Designing a minibinder against a bacterial universal stress protein

Target, a bacterial universal stress protein: MLQEYKKIMVGIDGSVESANAFDKAVAVAKRNDAELLLVNVIDLRAFQSISTYDTMVAEDTKKGAENLVADFAEEARAAGLDNVRTRVEFGAPKVMMATTIPDEEKVDLLMIGATGLSYIERLFIGSVAQYIVTHAKCDTLIVR

Starting binder: HPPEVRIEEVEVFPQGEDGNAHLISLRLNTDGRERRLFVKVEGPFTEENVSQVFESLLPHVGLSEEDIRELLRRIFNR

Backbone model:
């Protein structure tokens, strides 16, 4: 008997790792007849080191992120998955990806690409991925 | 020739306060290239539960039914 996933979330950040995770998420969503949610979180904390928040820069950044996830949504539809949505949020990526968005959306499978290297209990995964492993309350597939 | 997948390493780490989740770290070699996958499985750590998760996910990342059977053997039977 297969585990049934109904709502699958994948993180999108423009990296090769997130694109690879996206390809796999489309395949899993099609097999499960699930909704696929494409999420990008813009890290507002990167702006805190600049001393001022510029609303024009934030709007341009958001527009770029929206175009990015829309391009992936279009690719998912071209691959035969029509049940796809996008979400772009400002916030703390770790918390937003691990708890806030999954709880709000009732996500039962979280997929991410692991970017970069870090040492966490003999694991070589990114800091966002490590946080998700520790705090998320749904099944998770991390693709490297 | 079809891609050749070798399972290099399998490690299991308890997660969560009461160990109600487990992280399964997979290090694979596909046609000479190293790949790493991490599967976090919620709920009871049993062969049935893990098998259901693996069968739902791992074929989509290139693992055969035989590969999954070997993973389960390493995790639960040694």
């Amino acid at each position: 008997m297969l585990q049934e996933y109904k709502k699958i979330m994948v993180g999108i950040d423009g990296s090769v790792e997130s694109a690879n995770a996206f390809d796999k998420a489309v395949a899993v969503a099609k097999r499960n007849d699930a909704e696929l949610l494409l999420v990008n979180v813009i890290d507002l904390r990167a702006f805190q080191s600049i001393s001022t928040y510029d609303t024009m820069v934030a709007e341009d950044t958001k527009k770029g992120a929206e175009n990015l996830v829309a391009d992936f949504a279009e690719e998912a539809r071209a691959a035969g998955l029509d049940n796809v949505r996008t979400r772009v949020e400002f916030g703390a990526p770790k918390v937003m990806m691990a708890t806030t968005i999954p709880d709000e959306e009732k996500v039962d499978l979280l997929m991410i690409g692991a970017t970069g290297l870090s040492y966490i209990e003999r694991l070589f995964i990114g800091s966002v991925a490590q946080y998700i492993v520790t705090h998320a309350k749904c099944d998770t597939l991390i693709v490297r | 020739h079809p891609p050749e997948v070798r399972i290099e390493e399998v490690e299991v780490f308890p997660q969560g306060e009461d160990g109600n989740a487990h992280l399964i770290s997979l290090r694979l070699n596909t046609d000479g290239r190293e790949r790493r996958l991490f599967v976090k499985v919620e709920g009871p750590f049993t062969e049935e539960n893990v098998s259901q998760v693996f069968e739902s996910l791992l074929p989509h990342v290139g693992l055969s039914e035989e590969d999954i059977r070997e993973l389960l053997r390493r995790i639960f039977n040694r």

Every structure and binding effect described here is computed rather than measured.

Mutant 1. Q: Is R36A/Q52M/H60R a predicted upgrade or downgrade on the starting design, our first incumbent? On binder strand 3, R36 lies against target R144. On binder helix 1, Q52 makes a backbone hydrogen bond with target Q3, and H60 touches target A27, V28 and R31. A: A downgrade. The model cannot place this binder reliably. Arginine near target R31 might be repelled, but any of the replacements could be responsible.

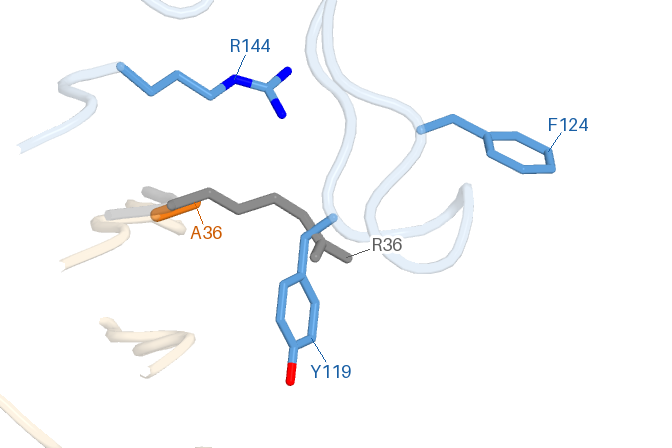
R36A with target Y119, F124 and R144; in close-ups, the old side chain is gray, the new one orange and the target's residues blue. Each close-up shows one of several predicted models, with close polar atoms joined by dashes; the text goes by what most predictions agree on, which may be fewer bonds.

Mutant 2. Q: Is K40D/Q52L/L57Y expected to increase affinity? On strand 3, K40 hydrogen-bonds to the backbone of target V133, A136 and T140. Q52 bonds to target Q3, while L57, on helix 1, rests among target Y5, V28 and L109. A: No; a decrease is expected, and the binding mode is uncertain. One possible reason is that aspartate cannot donate hydrogen bonds to backbone oxygens as lysine can.

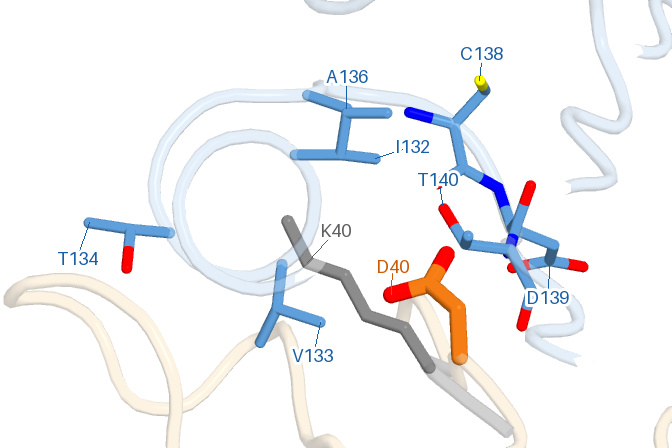
K40D laid onto the earlier design's pose, with target V133, A136 and T140.

Mutant 3. Q: What's the predicted binding verdict on L23M/L37H/L57I? These leucines meet hydrophobic target residues: L23, on strand 2, touches V133; L37, on strand 3, touches V143; and L57 touches Y5, V28 and L109. A: Unfavorable: weaker binding is predicted, with no dependable placement. Polar histidine or differently branched isoleucine may fit these surfaces poorly, though neither is tested alone.

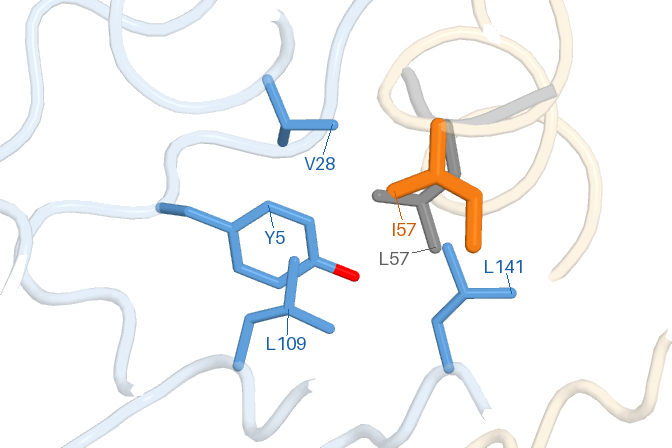
L57I with target Y5, V28, L109 and L141.

Mutant 4. Q: Is Q15Y/R36F/Q52M predicted to bind better than the incumbent? Q15, on strand 1, touches target V133, R36 meets target R144, and Q52 bonds to target Q3. A: No, it's a poorer binder in the model. No trustworthy complex emerges to explain why, but making these polar positions more hydrophobic together does not help.

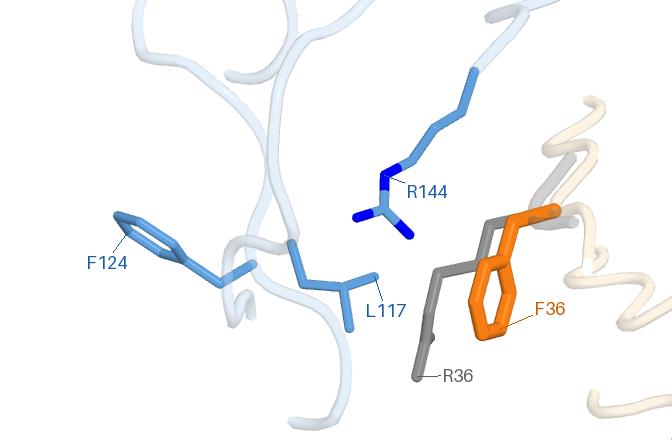
R36F with target L117, F124 and R144.

Mutant 5. Q: If I introduce F38Y/E42S/H60M, does predicted binding go down? On strand 3, F38 pairs backbone to backbone with target I142, and E42 touches target K137 and C138 while its backbone bonds to target D139. H60 faces target A27, V28 and R31. A: No, it goes up greatly, and this becomes the incumbent. The binder shifts. Y38 keeps the pairing, bonds to the backbone of target F124, and adds contact with target I125 and R144. S42 bonds to the backbone of target K137 and C138, and M60 settles against target K24 and V28. Flexible, nonpolar methionine may suit that target helix, but the credit belongs to the combination.

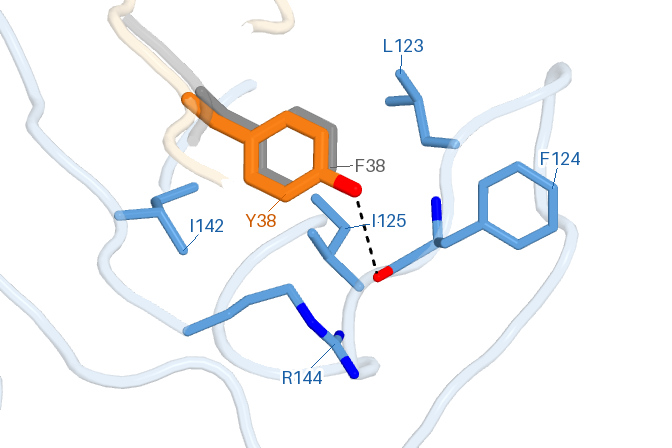
F38Y with target F124, I125, I142 and R144.

Mutant 6. Q: What would you expect from Q52R? Binder Q52 now touches target M1 and Q3 and retains its backbone bond to the latter. A: Stronger binding is expected, and this is the new incumbent. R52 lies against target E4 and forms a salt bridge with target D139, while neighboring hydrogen bonds rearrange. A long, positive side chain plausibly suits this acidic patch better than neutral glutamine.

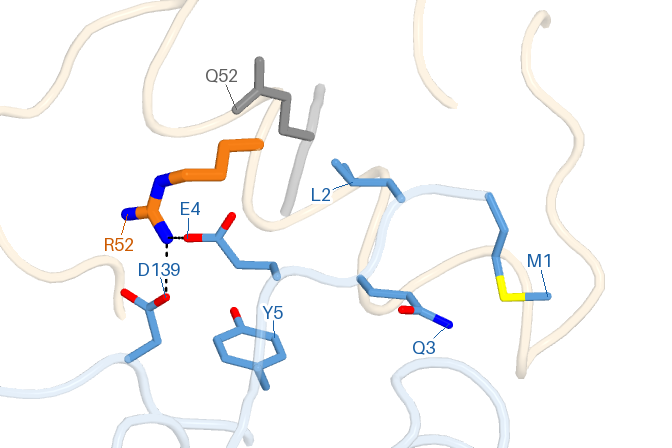
Q52R with target M1, Q3, E4 and D139.

Mutant 7. Q: Is F13V/L37Y/S42L an upgrade or a downgrade for predicted binding? F13, on strand 1, touches target L123; L37 touches target L141 and V143; and S42 hydrogen-bonds to target D139. A: A downgrade. V13 loses its hold on the target, Y37 keeps the same partners, and L42 retains the backbone bond to target D139 but cannot make serine's side-chain bond. Binder M60 also leaves target K24. These losses may add up.

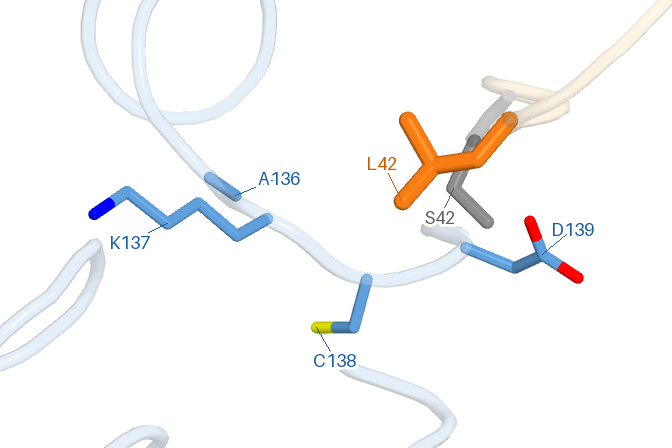
S42L with target K137, C138 and D139.

Mutant 8. Q: Is L37Q expected to increase affinity? Binder L37 sits against L141 and V143 on the target's last strand. A: No; a decrease is expected. Q37 only grazes that strand, and neighboring binder R36 loses its backbone pairing and contact with target R144. Leucine probably fits this nonpolar surface in a way that polar glutamine cannot, helping hold the strands together.

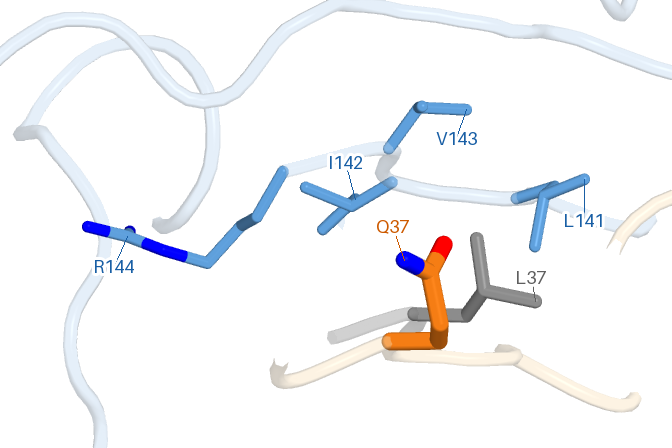
L37Q with target L141, I142, V143 and R144.

Mutant 9. Q: What's the computed verdict on K40A/R52Q/E55D? K40 touches target V133 and bonds to the backbone of target A136 and T140. R52 bridges to target D139, and E55, on helix 1, touches target L2. A: Strongly unfavorable: much weaker binding is predicted, without a credible bound arrangement. Undoing the helpful Q52R probably costs something, and alanine lacks lysine's reach and amino group.

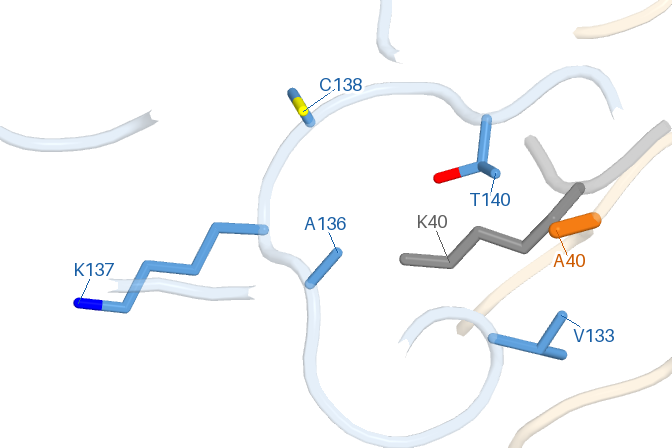
K40A with target V133, A136 and T140.

Mutant 10. Q: Does K40F alone give a better predicted binder than the incumbent? Binder K40 lies along target V133 and reaches the backbone of target A136. A: No, a far poorer one, which the model cannot dock with any certainty. The loss belongs to this position alone. The site seems to need a slender chain ending in a hydrogen-bond donor, and a bulky ring offers neither feature.

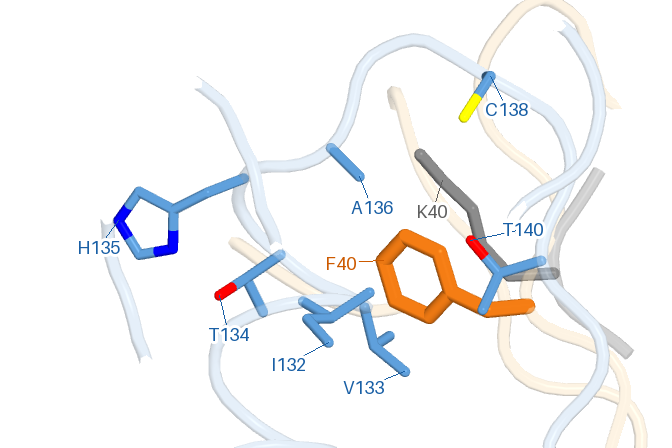
K40F laid onto the earlier design's pose, with target V133, A136 and T140.

Mutant 11. Q: If I introduce K40V/S42Q/L57D, does modelled binding go down? K40 bonds to target A136 and T140, S42 bonds to target D139, and L57 nestles among target Y5, V28, L109 and L141. A: Yes, it drops steeply. The binder sits differently: V40 touches target V133 and I142 without the former hydrogen bonds, Q42 merely brushes target T134, and D57 ends up near the similarly negative target D139. Losing lysine while putting a charge on a hydrophobic face likely undermines the original fit.

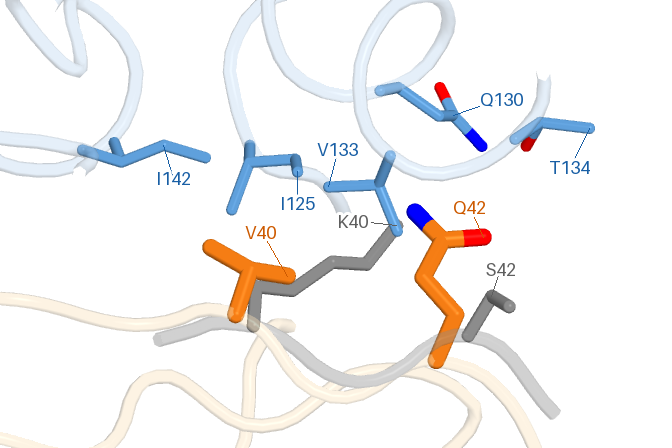
K40V and S42Q, the old binder laid onto the new pose, with target V133, T134 and I142.

Mutant 12. Q: What would you expect from L37I/E55A/L57A? L37 meets target L141 and V143, E55 meets target L2, and L57 fills the patch around target Y5, V28, L109 and L141. A: Much weaker binding is expected. All the new side chains make only glancing contact. Alanine probably leaves leucine's space unfilled, and isoleucine's poor contact suggests that position 37 needs shape as well as hydrophobicity.

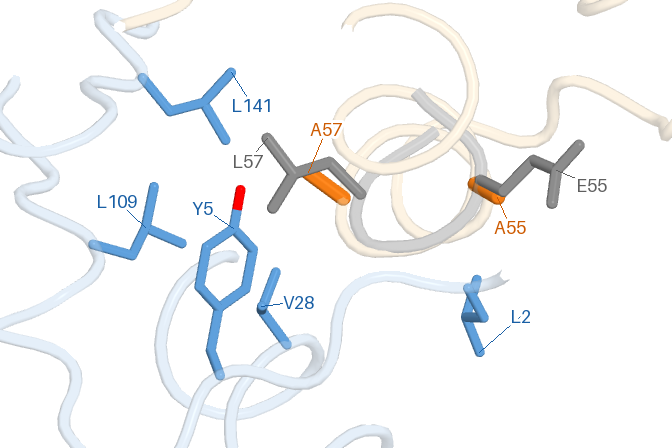
L57A and E55A with target L2, Y5, V28, L109 and L141.

Mutant 13. Q: Is R36Q/Y38H/S56F a predicted upgrade or downgrade? R36 pairs with target R144; Y38 pairs with target I142 and reaches target L123 and I125; and S56, on helix 1, touches target E4 and Y5. A: A large downgrade. Both backbone pairings survive, but H38 loses target L123. F56 adds contact with target Q3, while binder R52 loses its salt bridge to target D139. The new bulk at 56 may displace that bridge, or histidine may be too polar at 38.

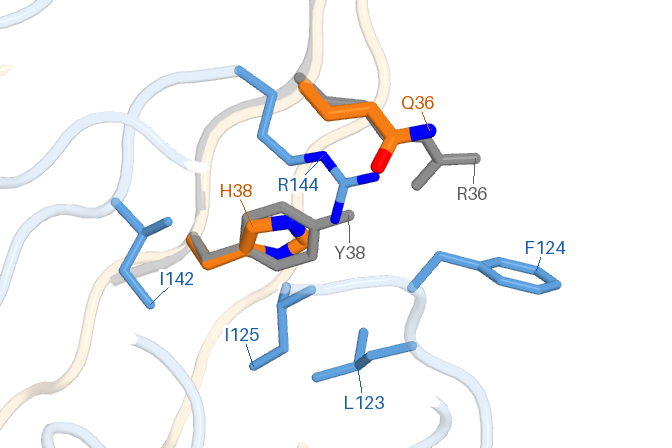
Y38H and R36Q with target L123, I125, I142 and R144.

Mutant 14. Q: Is Q15E/L37M/V61T expected to increase affinity? Q15 touches target V133, L37 touches target L141 and V143, and V61, on helix 1, touches target K24. A: No; a large decrease is expected. E15 gains a salt bridge with target R122, but M37 loses target V143 and T61 makes no lasting contact. Binder F13 and R36 lose packing too. The new bridge apparently cannot repay the looser fit.

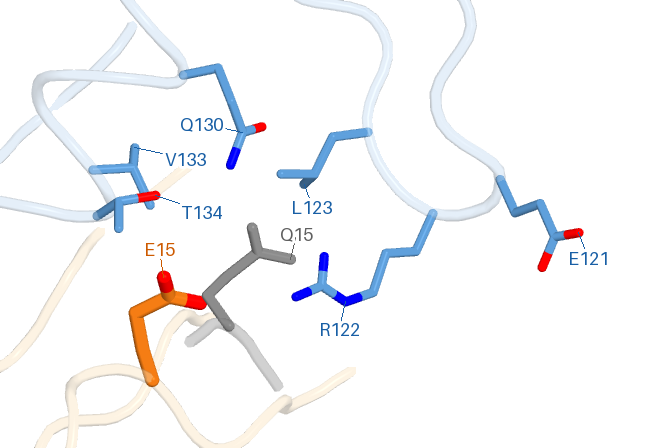
Q15E with target R122 and V133.

Mutant 15. Q: What's the predicted verdict on R35A/S42E/N49R? R35, on strand 3, sits near the likewise positive target K24. S42 bonds to target D139, and N49, on helix 1, has no consistent partner. A: Favorable: stronger binding is predicted, making this the incumbent. A35 stays clear of the target, and R49 forms salt bridges with target E4 and D139. The restored E42 touches target K137 and C138, keeping the backbone bond to target D139. Better charge matching is the likely reason, though no replacement is isolated.

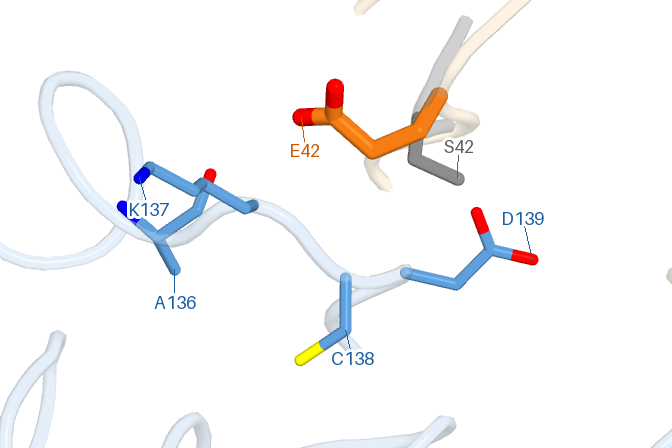
S42E with target K137, C138 and D139.

Mutant 16. Q: On this new background, is K40F predicted to beat the incumbent? Binder K40 bonds to the backbone of target V133, A136 and T140. A: No, it's modelled as a far poorer binder, again with no reliable placement. The added salt bridges do not appear to make lysine's hydrogen bonds dispensable.

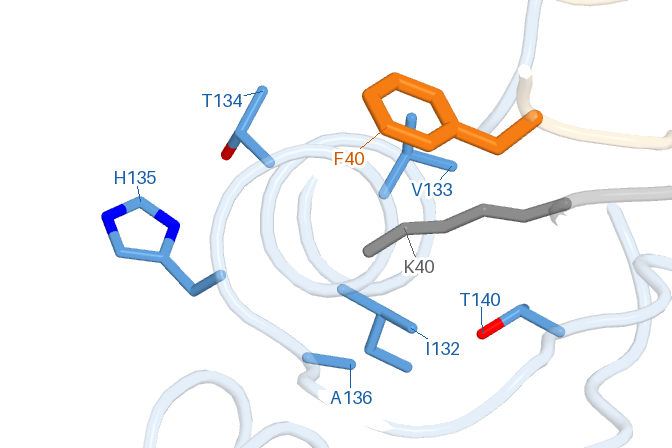
K40F with target V133, A136 and T140.

Mutant 17. Q: If I introduce Y38F, does predicted binding go down? Binder Y38 now touches target L117, F124 and I142, pairing with the last through its backbone. A: No, it holds about steady, and the incumbent stays. F38 keeps its contact and pairing with target I142 and otherwise meets target Y119. The hydroxyl seems dispensable here, which cautions against crediting it for the gain in mutant 5.

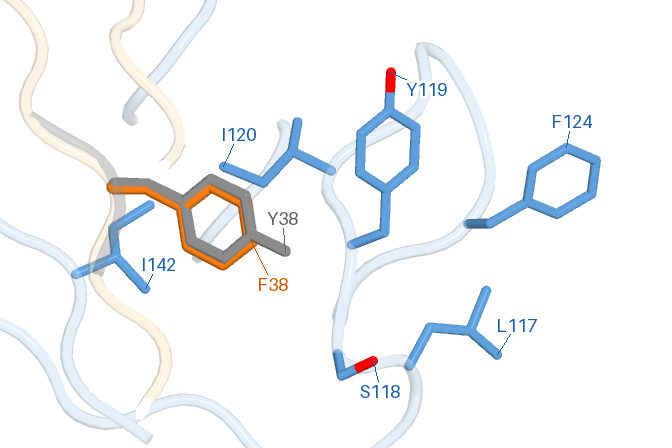
Y38F with target L117, Y119, F124 and I142.

Mutant 18. Q: What would you expect from Y38F/R52N/S56P? Y38 pairs with target I142, R52 now bridges to target E4, and S56 touches target Y5 while its backbone bonds to target N32. A: Much weaker binding is expected. F38 keeps its pairing, N52 turns to target M1 and L2, and P56 bonds through its backbone to target R31. The salt bridges to target E4 vanish, including binder R49's, and binder L57 leaves target Y5. Since Y38F alone is neutral, the lost charge or proline's distortion of the helix is the likelier cause.

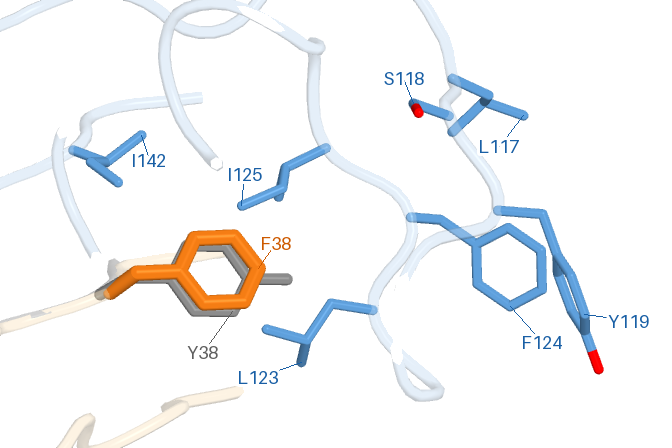
Y38F with target L117, F124, I125 and I142.

Mutant 19. Q: Is F13W/L23M/E42N a predicted upgrade or downgrade? F13 touches target R122, L23 touches target V133, and E42 lies against target K137 and C138. A: Neither; a sideways move that leaves the incumbent in place. W13 adds target L123, M23 keeps target V133, and N42 bonds to the backbone of target K137 and C138 while retaining the backbone bond to target D139. These positions seem to tolerate such exchanges, at least together.

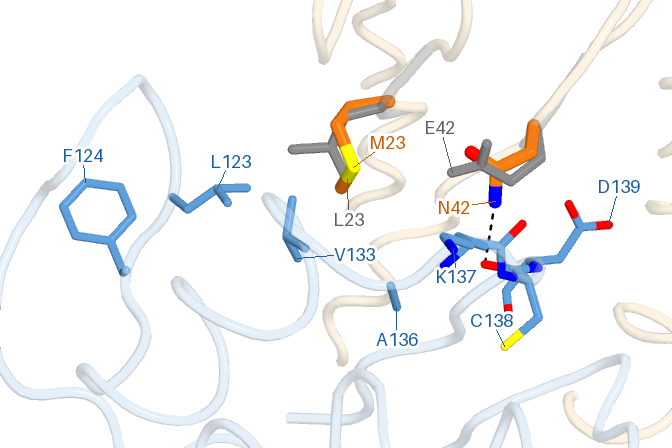
E42N and L23M with target V133, K137, C138 and D139.

The best design overall is mutant 15. It differs from the start by R35A/F38Y/N49R/Q52R/H60M and is predicted to bind far better, with a confidently modelled interface.

Final binder: HPPEVRIEEVEVFPQGEDGNAHLISLRLNTDGREARLYVKVEGPFTEERVSRVFESLLPMVGLSEEDIRELLRRIFNR

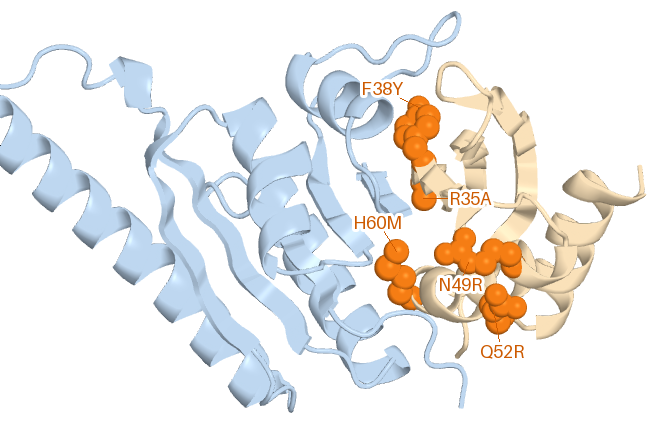
The final complex, with the target pale blue, the binder pale orange and side chains that differ from the start as orange spheres.

The predictions favor a binder whose strand 3 pairs with the target's last strand, joining binder positions 36, 38 and 40 to target R144, I142 and T140. They favor lysine at 40 to reach the backbone of target V133 and A136, leucine at 37 against target V143, and either tyrosine or phenylalanine at 38. Position 42 accepts glutamate, serine or asparagine in the combinations tried.

On binder helix 1, the predictions favor arginines at 49 and 52 for the acidic patch of target E4 and D139. They also favor leucine at 57 against target Y5, V28 and L141, with methionine at 60 and valine at 61 along the target helix bearing K24 and V28. Among these, only R52 is supported by a single replacement.

The clearest things to avoid are an aromatic ring in place of binder K40 and a polar side chain in place of L37. With less certainty, the predictions also argue against shrinking or charging binder position 57, putting bulk or proline at 56, and leaving a positive charge at 35 beside target K24.